Substitutions in a nanobody against a stress-response A/B barrel protein

The target is a stress-response A/B barrel domain-containing protein from Bacteroidota, or possibly one domain of it: MKMEKTRNFSHSVLFWLKEPEDVVIRQKFESEAKKLIASSQYAHFSHFGTPAGTDRAVVDNSYTYSMIVTFESVDDHDKYQVEPAHVHFIEQCKELWSKVTIYDVLSL

The starting nanobody, numbered sequentially and not by an antibody scheme, is: QVQLVESGGGMVQPGGSLRLSCAASGFISSNDFMSWVRRAPGKGPEWVSVILLRSGAPSYADSVEGRFTISRDNAKNTLYLQMNSLKPEDTALYYCARDEDLYLSDLDYWGQGTQVTVSS

Predicted structure:
Amino acid sequence: MKMEKTRNFSHSVLFWLKEPEDVVIRQKFESEAKKLIASSQYAHFSHFGTPAGTDRAVVDNSYTYSMIVTFESVDDHDKYQVEPAHVHFIEQCKELWSKVTIYDVLSL
Amino acid sequence: QVQLVESGGGMVQPGGSLRLSCAASGFISSNDFMSWVRRAPGKGPEWVSVILLRSGAPSYADSVEGRFTISRDNAKNTLYLQMNSLKPEDTALYYCARDEDLYLSDLDYWGQGTQVTVSS
Repeated sequence: MKMEKTRNFSHSVLFWLKEPEDVVIRQKFESEAKKLIASSQYAHFSHFGTPAGTDRAVVDNSYTYSMIVTFESVDDHDKYQVEPAHVHFIEQCKELWSKVTIYDVLSL
Repeated sequence: QVQLVESGGGMVQPGGSLRLSCAASGFISSNDFMSWVRRAPGKGPEWVSVILLRSGAPSYADSVEGRFTISRDNAKNTLYLQMNSLKPEDTALYYCARDEDLYLSDLDYWGQGTQVTVSS
């Protein structure tokens, strides 16, 4: 019987806000996103920001915010999805975006 | 199309227990989330508990943690909420909800609710 290496999990979320130029809405989204990152028990590493604006044809700068969160396992990602901090973030913010794109990736 | 029907509500004294059921019909994916939400008289909706069906991972609001347990019977396509040590502030109309995707609000489904009343 062979042992399988536990594969780390990365969860990358791109958000397009309905009103990306509204300062009050941006401040609310940023506050809630930072609160989620600070309070999650399962996130291993995180990176939250805006488009860097690098100007090449293959670079998509159309999103408003990017949040990248890593986990040591699929199990930790599943727990993150339901933890109260994440539920709160979704409740406060889901009416603020018009589009979300998610890339979930397992390490090689 | 998904339909959700809650049952098991009733009147109970403080300290008592109730078990709520949510019978689901239609297609439910293992990647779906199912939730209990309550609305007390004169108040807006309050999230109570959520479970990710794929893993069975549950979570609870602070106000109910340690007292309530969410679970699912896959064979019967039924979600449960075991409610112990009930308090008067738990009095509310309890709804079952199904979310295909937490990030998309237009994919949410709701039941009609079941009333829980905790009073002496």

All structures and binding outcomes here are computed predictions, and none has been measured.

Estimate whether S105D and D108T, both in the nanobody's CDR3 loop, improve, impair or maintain binding.

Result: They likely improve it, and this mutant becomes the parent. The salt bridge to target K94 moves from binder D108 to D105, while T108 makes no lasting contact. Position 105 loses its hydrogen bond to target E95 and now puts a like charge beside it, a cost the relocated bridge may outweigh.

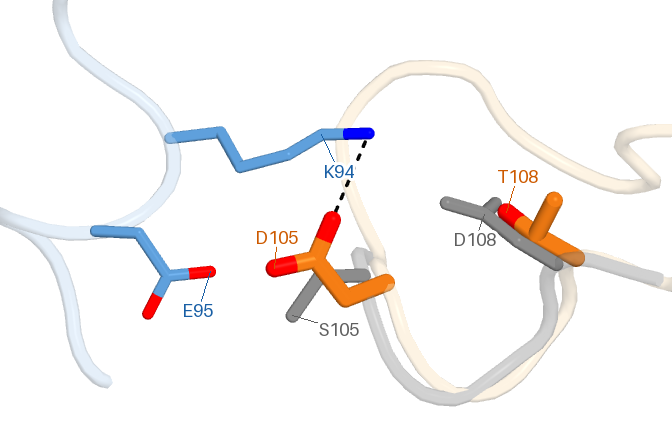
S105D and D108T with target K94 and E95, showing old side chains in gray, new ones in orange and target residues in blue. Each close-up shows one of several predicted models, with close polar atoms joined by dashes; the text goes by what most predictions agree on, which may be fewer bonds.

Assess whether F33S in CDR1 with D105W in CDR3 damages binding.

Result: It does; predicted binding suffers badly, and the parent stays. In the parent, F33 rests against target Q81 and V82, and D105 pairs with target K94. The mutant cannot be placed reliably, so blaming the lost ring or the lost charge is only inference.

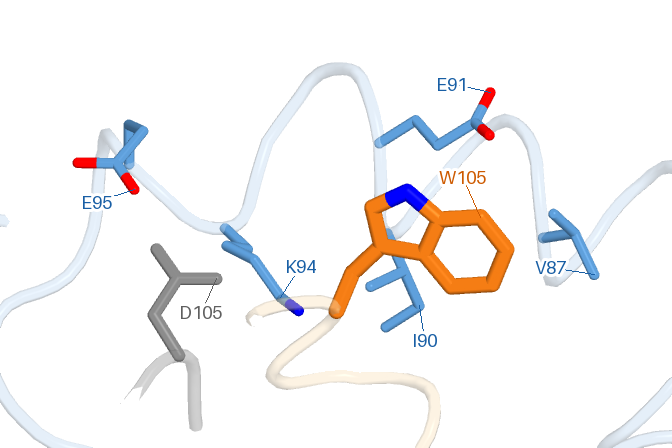
D105W laid onto the parent's pose, with target V87, I90, E91, K94 and E95.

Is binding better after F33N in CDR1 and S59G in CDR2, or not?

Result: It is predicted to be worse, so neither is kept. N33 loses the ring's contacts with target Q81 and V82, and G59 lacks the hydroxyl that bonded to the V82 backbone. Binder L102 shifts from target I90 to Q81, binder L52 reaches V82, and binder Y103 bonds to target H11, apparently without making up the loss.

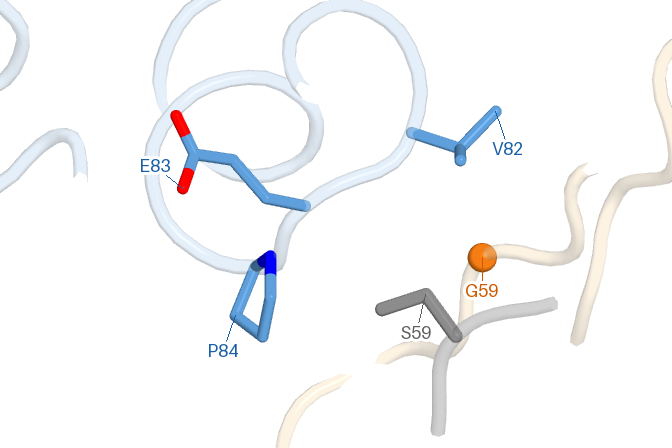
S59G with target V82, E83 and P84.

Could you check whether S59R in CDR2 with L102P in CDR3 gives the target a stronger partner than the parent?

Result: No, a far weaker one is predicted, and it is set aside. The parent's S59 bonds to the backbone of target V82, while its L102 touches target I90 and makes a backbone hydrogen bond with K94. No trustworthy complex emerges, but arginine may crowd the serine's site and proline may distort the loop.

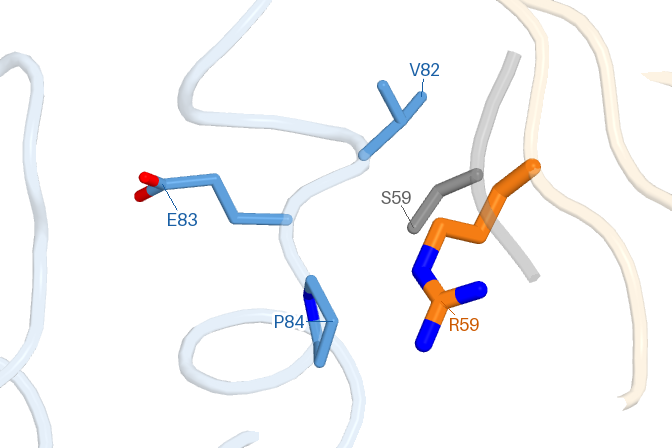
S59R with target V82, E83 and P84.

Are L52N in CDR2 and Y103L in CDR3 likely to harm binding?

Result: Yes, likely very harmful, and the parent stands. Its L52 lies against target D78. Its Y103 nestles among target F15, H86, I90, W97, V100 and I102, with a hydrogen bond to H86 and a backbone bond with W97. Leucine lacks tyrosine's ring and hydroxyl, but the mutant's placement is uncertain and either substitution could be responsible.

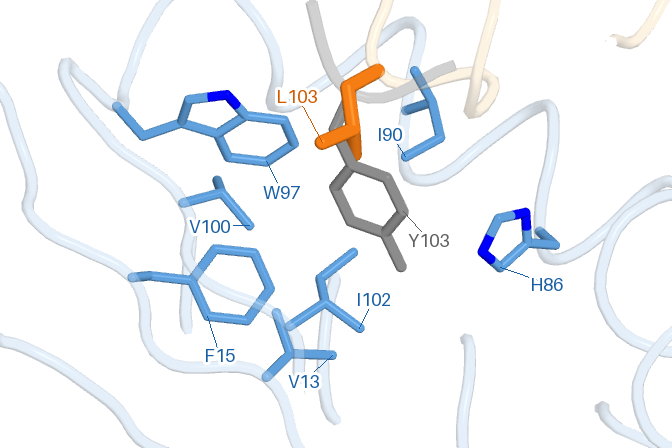
Y103L with target V13, F15, H86, I90, W97, V100 and I102.

Estimate whether the CDR3 pair L102V and Y103I improves, impairs or maintains binding.

Result: It likely impairs binding severely and is dropped. Both parent residues touch target I90, whereas the mutant has no dependable binding arrangement. The replacements are nonpolar but branch close to the backbone, which suggests that hydrophobicity alone does not satisfy this patch.

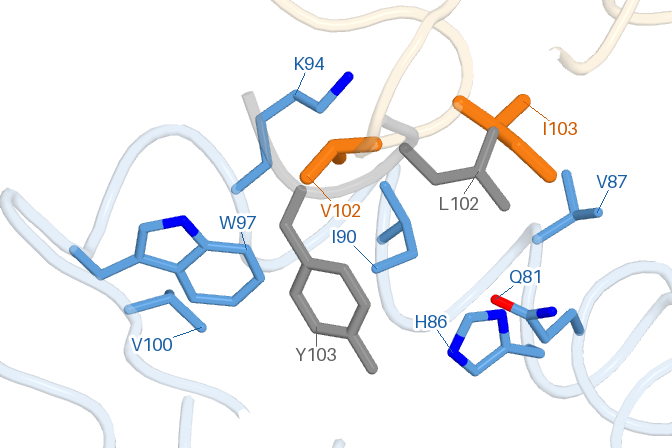
L102V and Y103I laid onto the parent's pose, with target H86, I90, K94 and W97.

Assess whether R54N in CDR2 with L102W in CDR3 damages binding.

Result: It does; modelled binding falls sharply, and the parent remains. Asparagine cannot replace the salt bridge from binder R54 to target D78, and tryptophan may be too bulky beside target I90. The model is too uncertain to confirm either idea.

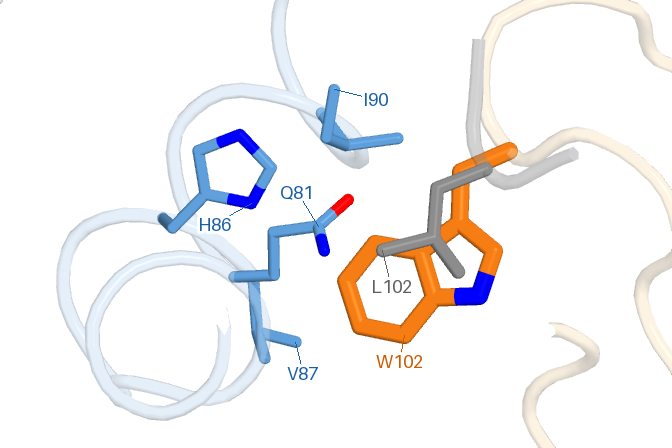
L102W with target Q81, H86, V87 and I90.

Is binding better after Y103E and D105S in CDR3, or not?

Result: Not better; it is predicted to be about unchanged, and the parent is retained. E103 keeps contact with target I90 and W97, including the backbone bond, but loses tyrosine's other partners. S105 trades the salt bridge with target K94 for a hydrogen bond to E95. Relief of the repulsion from E95 may offset some loss, though the contacts do not fully explain this tolerance.

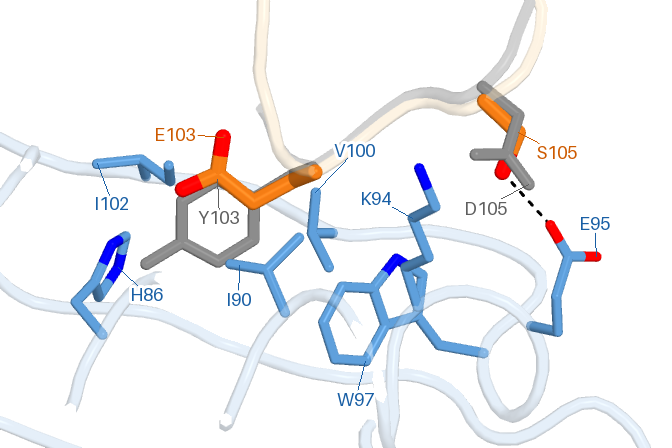
Y103E and D105S with target H86, I90, K94, E95 and W97.

Does L52R in CDR2 with Y103H in CDR3 give the target a stronger partner than the parent?

Result: No, a much weaker one is expected, and neither substitution carries forward. Arginine could in principle pair with target D78, which binder L52 touches, and histidine keeps a ring, though a smaller, more polar one, for the patch around target I90. Yet no convincing complex forms, leaving the cause unresolved.

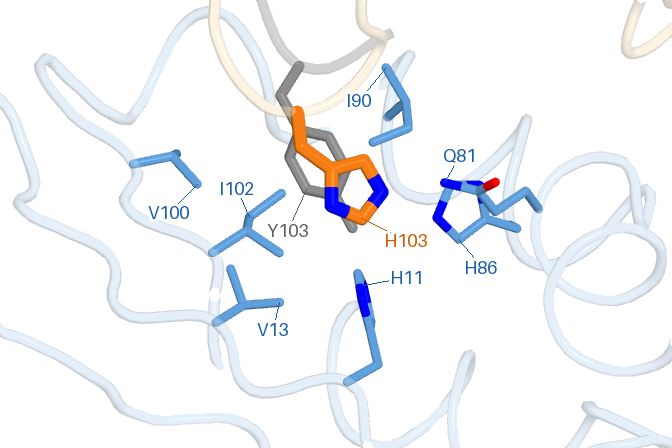
Y103H with target H11, V13, H86, I90, V100 and I102.

Are L52Y and R54W, both in CDR2, likely to harm binding?

Result: Yes, likely by a wide margin, so the parent stays. Both original residues meet target D78, leucine by contact and arginine by charge. Large aromatics remove that charge pairing and may crowd the helix, although the mutant's position cannot be established.

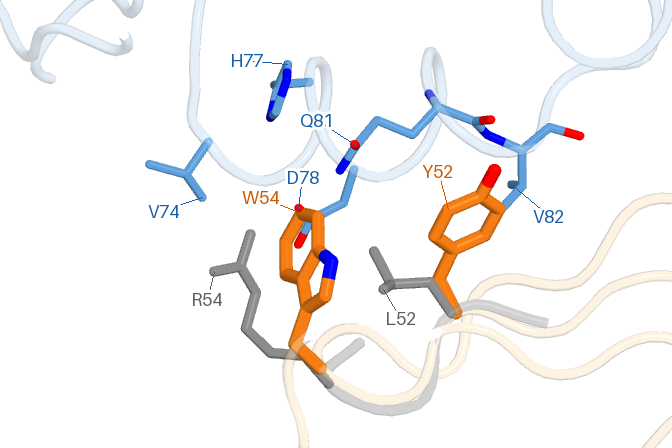
L52Y and R54W laid onto the parent's pose, with target V74, H77, D78, Q81 and V82.

Estimate whether L104T and L107G in CDR3 improve, impair or maintain binding.

Result: They likely improve it greatly, and this mutant becomes the parent. Before and after, position 104 only grazes target K94 and position 107 has no stable target contact. Binder Y103, however, gains a hydrogen bond to target H11 and contact with V13. Replacing the leucines may let the loop seat its tyrosine better against the target's strands.

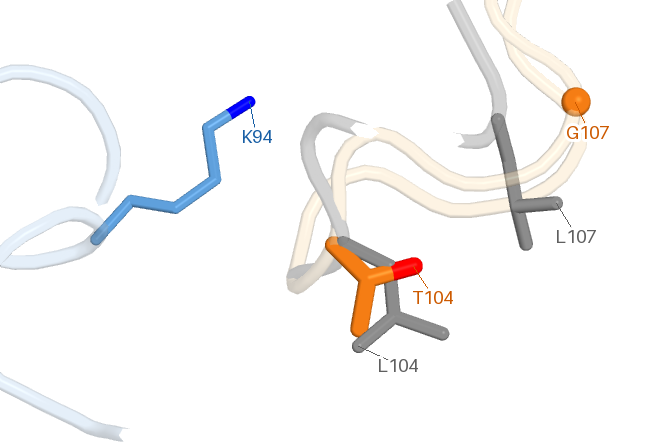
L104T and L107G with target K94.

Assess whether F33W in CDR1 with Y103T in CDR3 damages binding.

Result: It does; computed binding suffers heavily, and the pair is discarded. Threonine is probably too short to reach target H11 and H86 as tyrosine does, and tryptophan may fit poorly against target Q81 and V82. Without a reliable complex, both explanations remain conjecture.

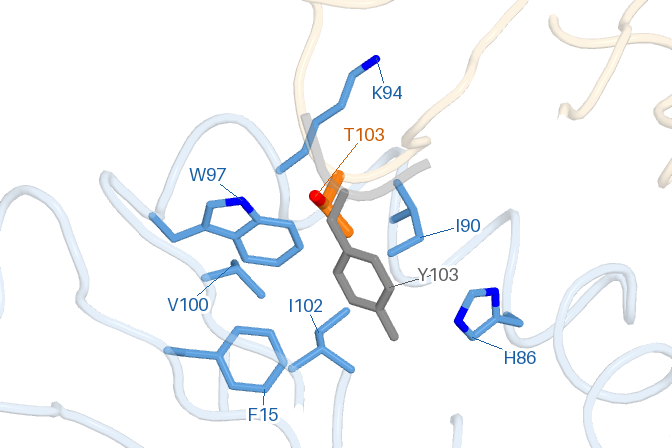
Y103T with target F15, H86, I90, W97, V100 and I102.

Is binding better after P58N in CDR2 and D99H in CDR3, or not?

Result: Better, according to the prediction, and both enter the parent. Position 58 still just brushes target V82, and position 99 still has no lasting target contact. Nearby, binder S55 gains a hydrogen bond to target D78 and binder A57 settles against D78 and K79, while binder S59 loses its close fit against V82. Removing proline may free CDR2 to adjust, though H99 could also contribute.

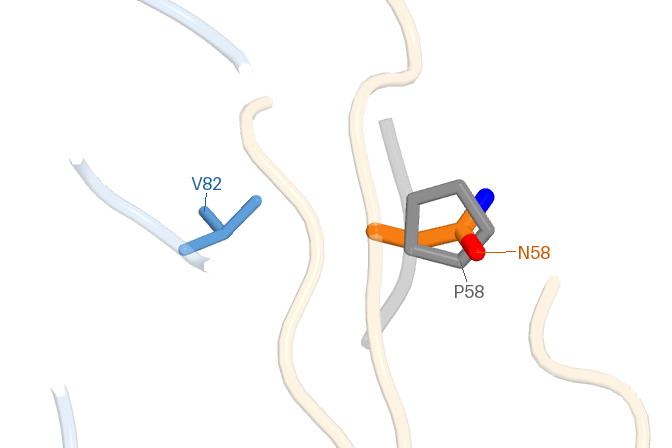
P58N with target V82.

Could you check whether F33Y in CDR1 with Y103N in CDR3 gives the target a stronger partner than the parent?

Result: No, a weaker one is predicted, and the parent holds. Y33 preserves the ring contacts and adds a hydrogen bond to target Q81. N103 holds only target W97, giving up the bonds to H11 and H86 and the rest of the nonpolar patch. That loss plausibly outweighs the gain.

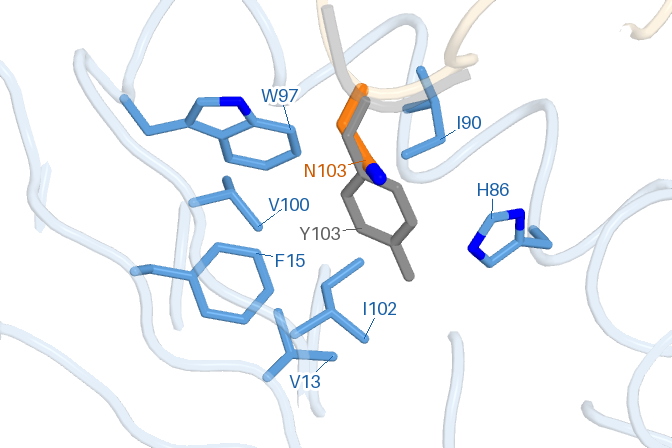
Y103N with target V13, F15, H86, I90, W97, V100 and I102.

Are N58P in CDR2 and T108D in CDR3, both returns to starting residues, likely to harm binding?

Result: Yes, likely harmful, so N58 and T108 stay. Target D78 loses its hydrogen bond from binder S55 and its contact with binder A57, while binder S59 shifts from target P84 back to V82. D108 does not regain its salt bridge. This reversal supports the idea that proline constrains CDR2, without isolating its effect.

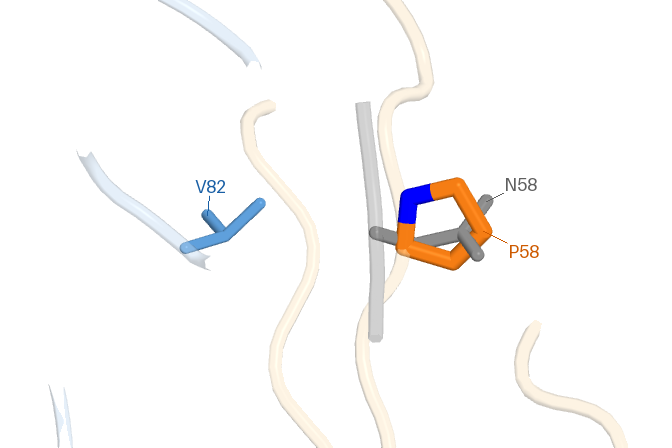
N58P with target V82.

Estimate whether S30D in CDR1 and E100R in CDR3 improve, impair or maintain binding.

Result: They likely maintain it, and the parent is unchanged. Neither position engages the target steadily before or after, which may explain why even a charge reversal matters little.

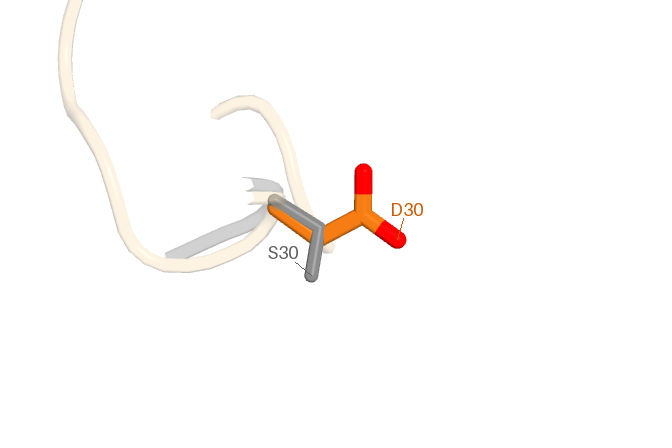
S30D, with no target residue close enough to be drawn.

The best design carries P58N, D99H, L104T, S105D, L107G and D108T. Its interface is modelled confidently, and it is predicted to bind far better than the start.

Its sequence is: QVQLVESGGGMVQPGGSLRLSCAASGFISSNDFMSWVRRAPGKGPEWVSVILLRSGANSYADSVEGRFTISRDNAKNTLYLQMNSLKPEDTALYYCARHEDLYTDDGTYWGQGTQVTVSS

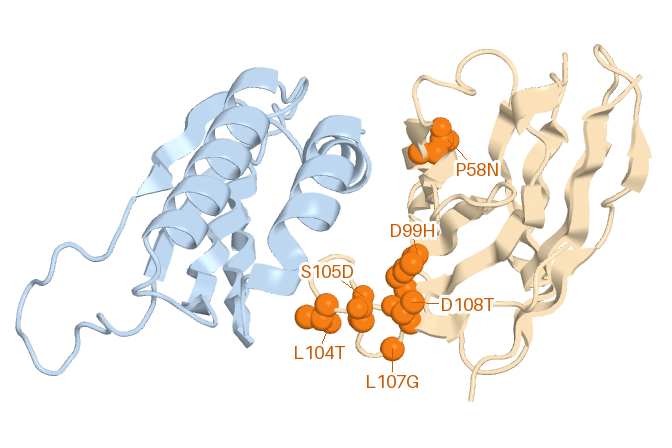
The whole final complex, with the target pale blue, the binder pale orange and side chains that differ from the start as orange spheres.

The predictions favor a binder whose Y103 fills the patch formed by target V13, F15, I90, W97, V100 and I102 while hydrogen bonding to H11 and H86. Every mutant replacing it fares worse, except Y103E paired with D105S. Aspartate at binder 105 suits target K94, despite nearby E95.

Along the target's helices, the favored design sets aromatic F33 against Q81 and V82, framework W47 against P84 and V87, and nonpolar V50 against V82, although W47 and V50 are never varied. Target D78 is met by the binder's nonpolar L52, positive R54 and small S55 and A57, while the hydroxyl of binder S59 bonds to the V82 backbone.

The predictions also favor changes that seem to reshape the binder's loops: T104 with G107, and N58 with H99. They argue against restoring proline at 58 and against replacing F33, L52, R54, S59 or L102 with the residues tried. Because every substitution comes paired with another, these preferences are firmer for the pairs than for any single position.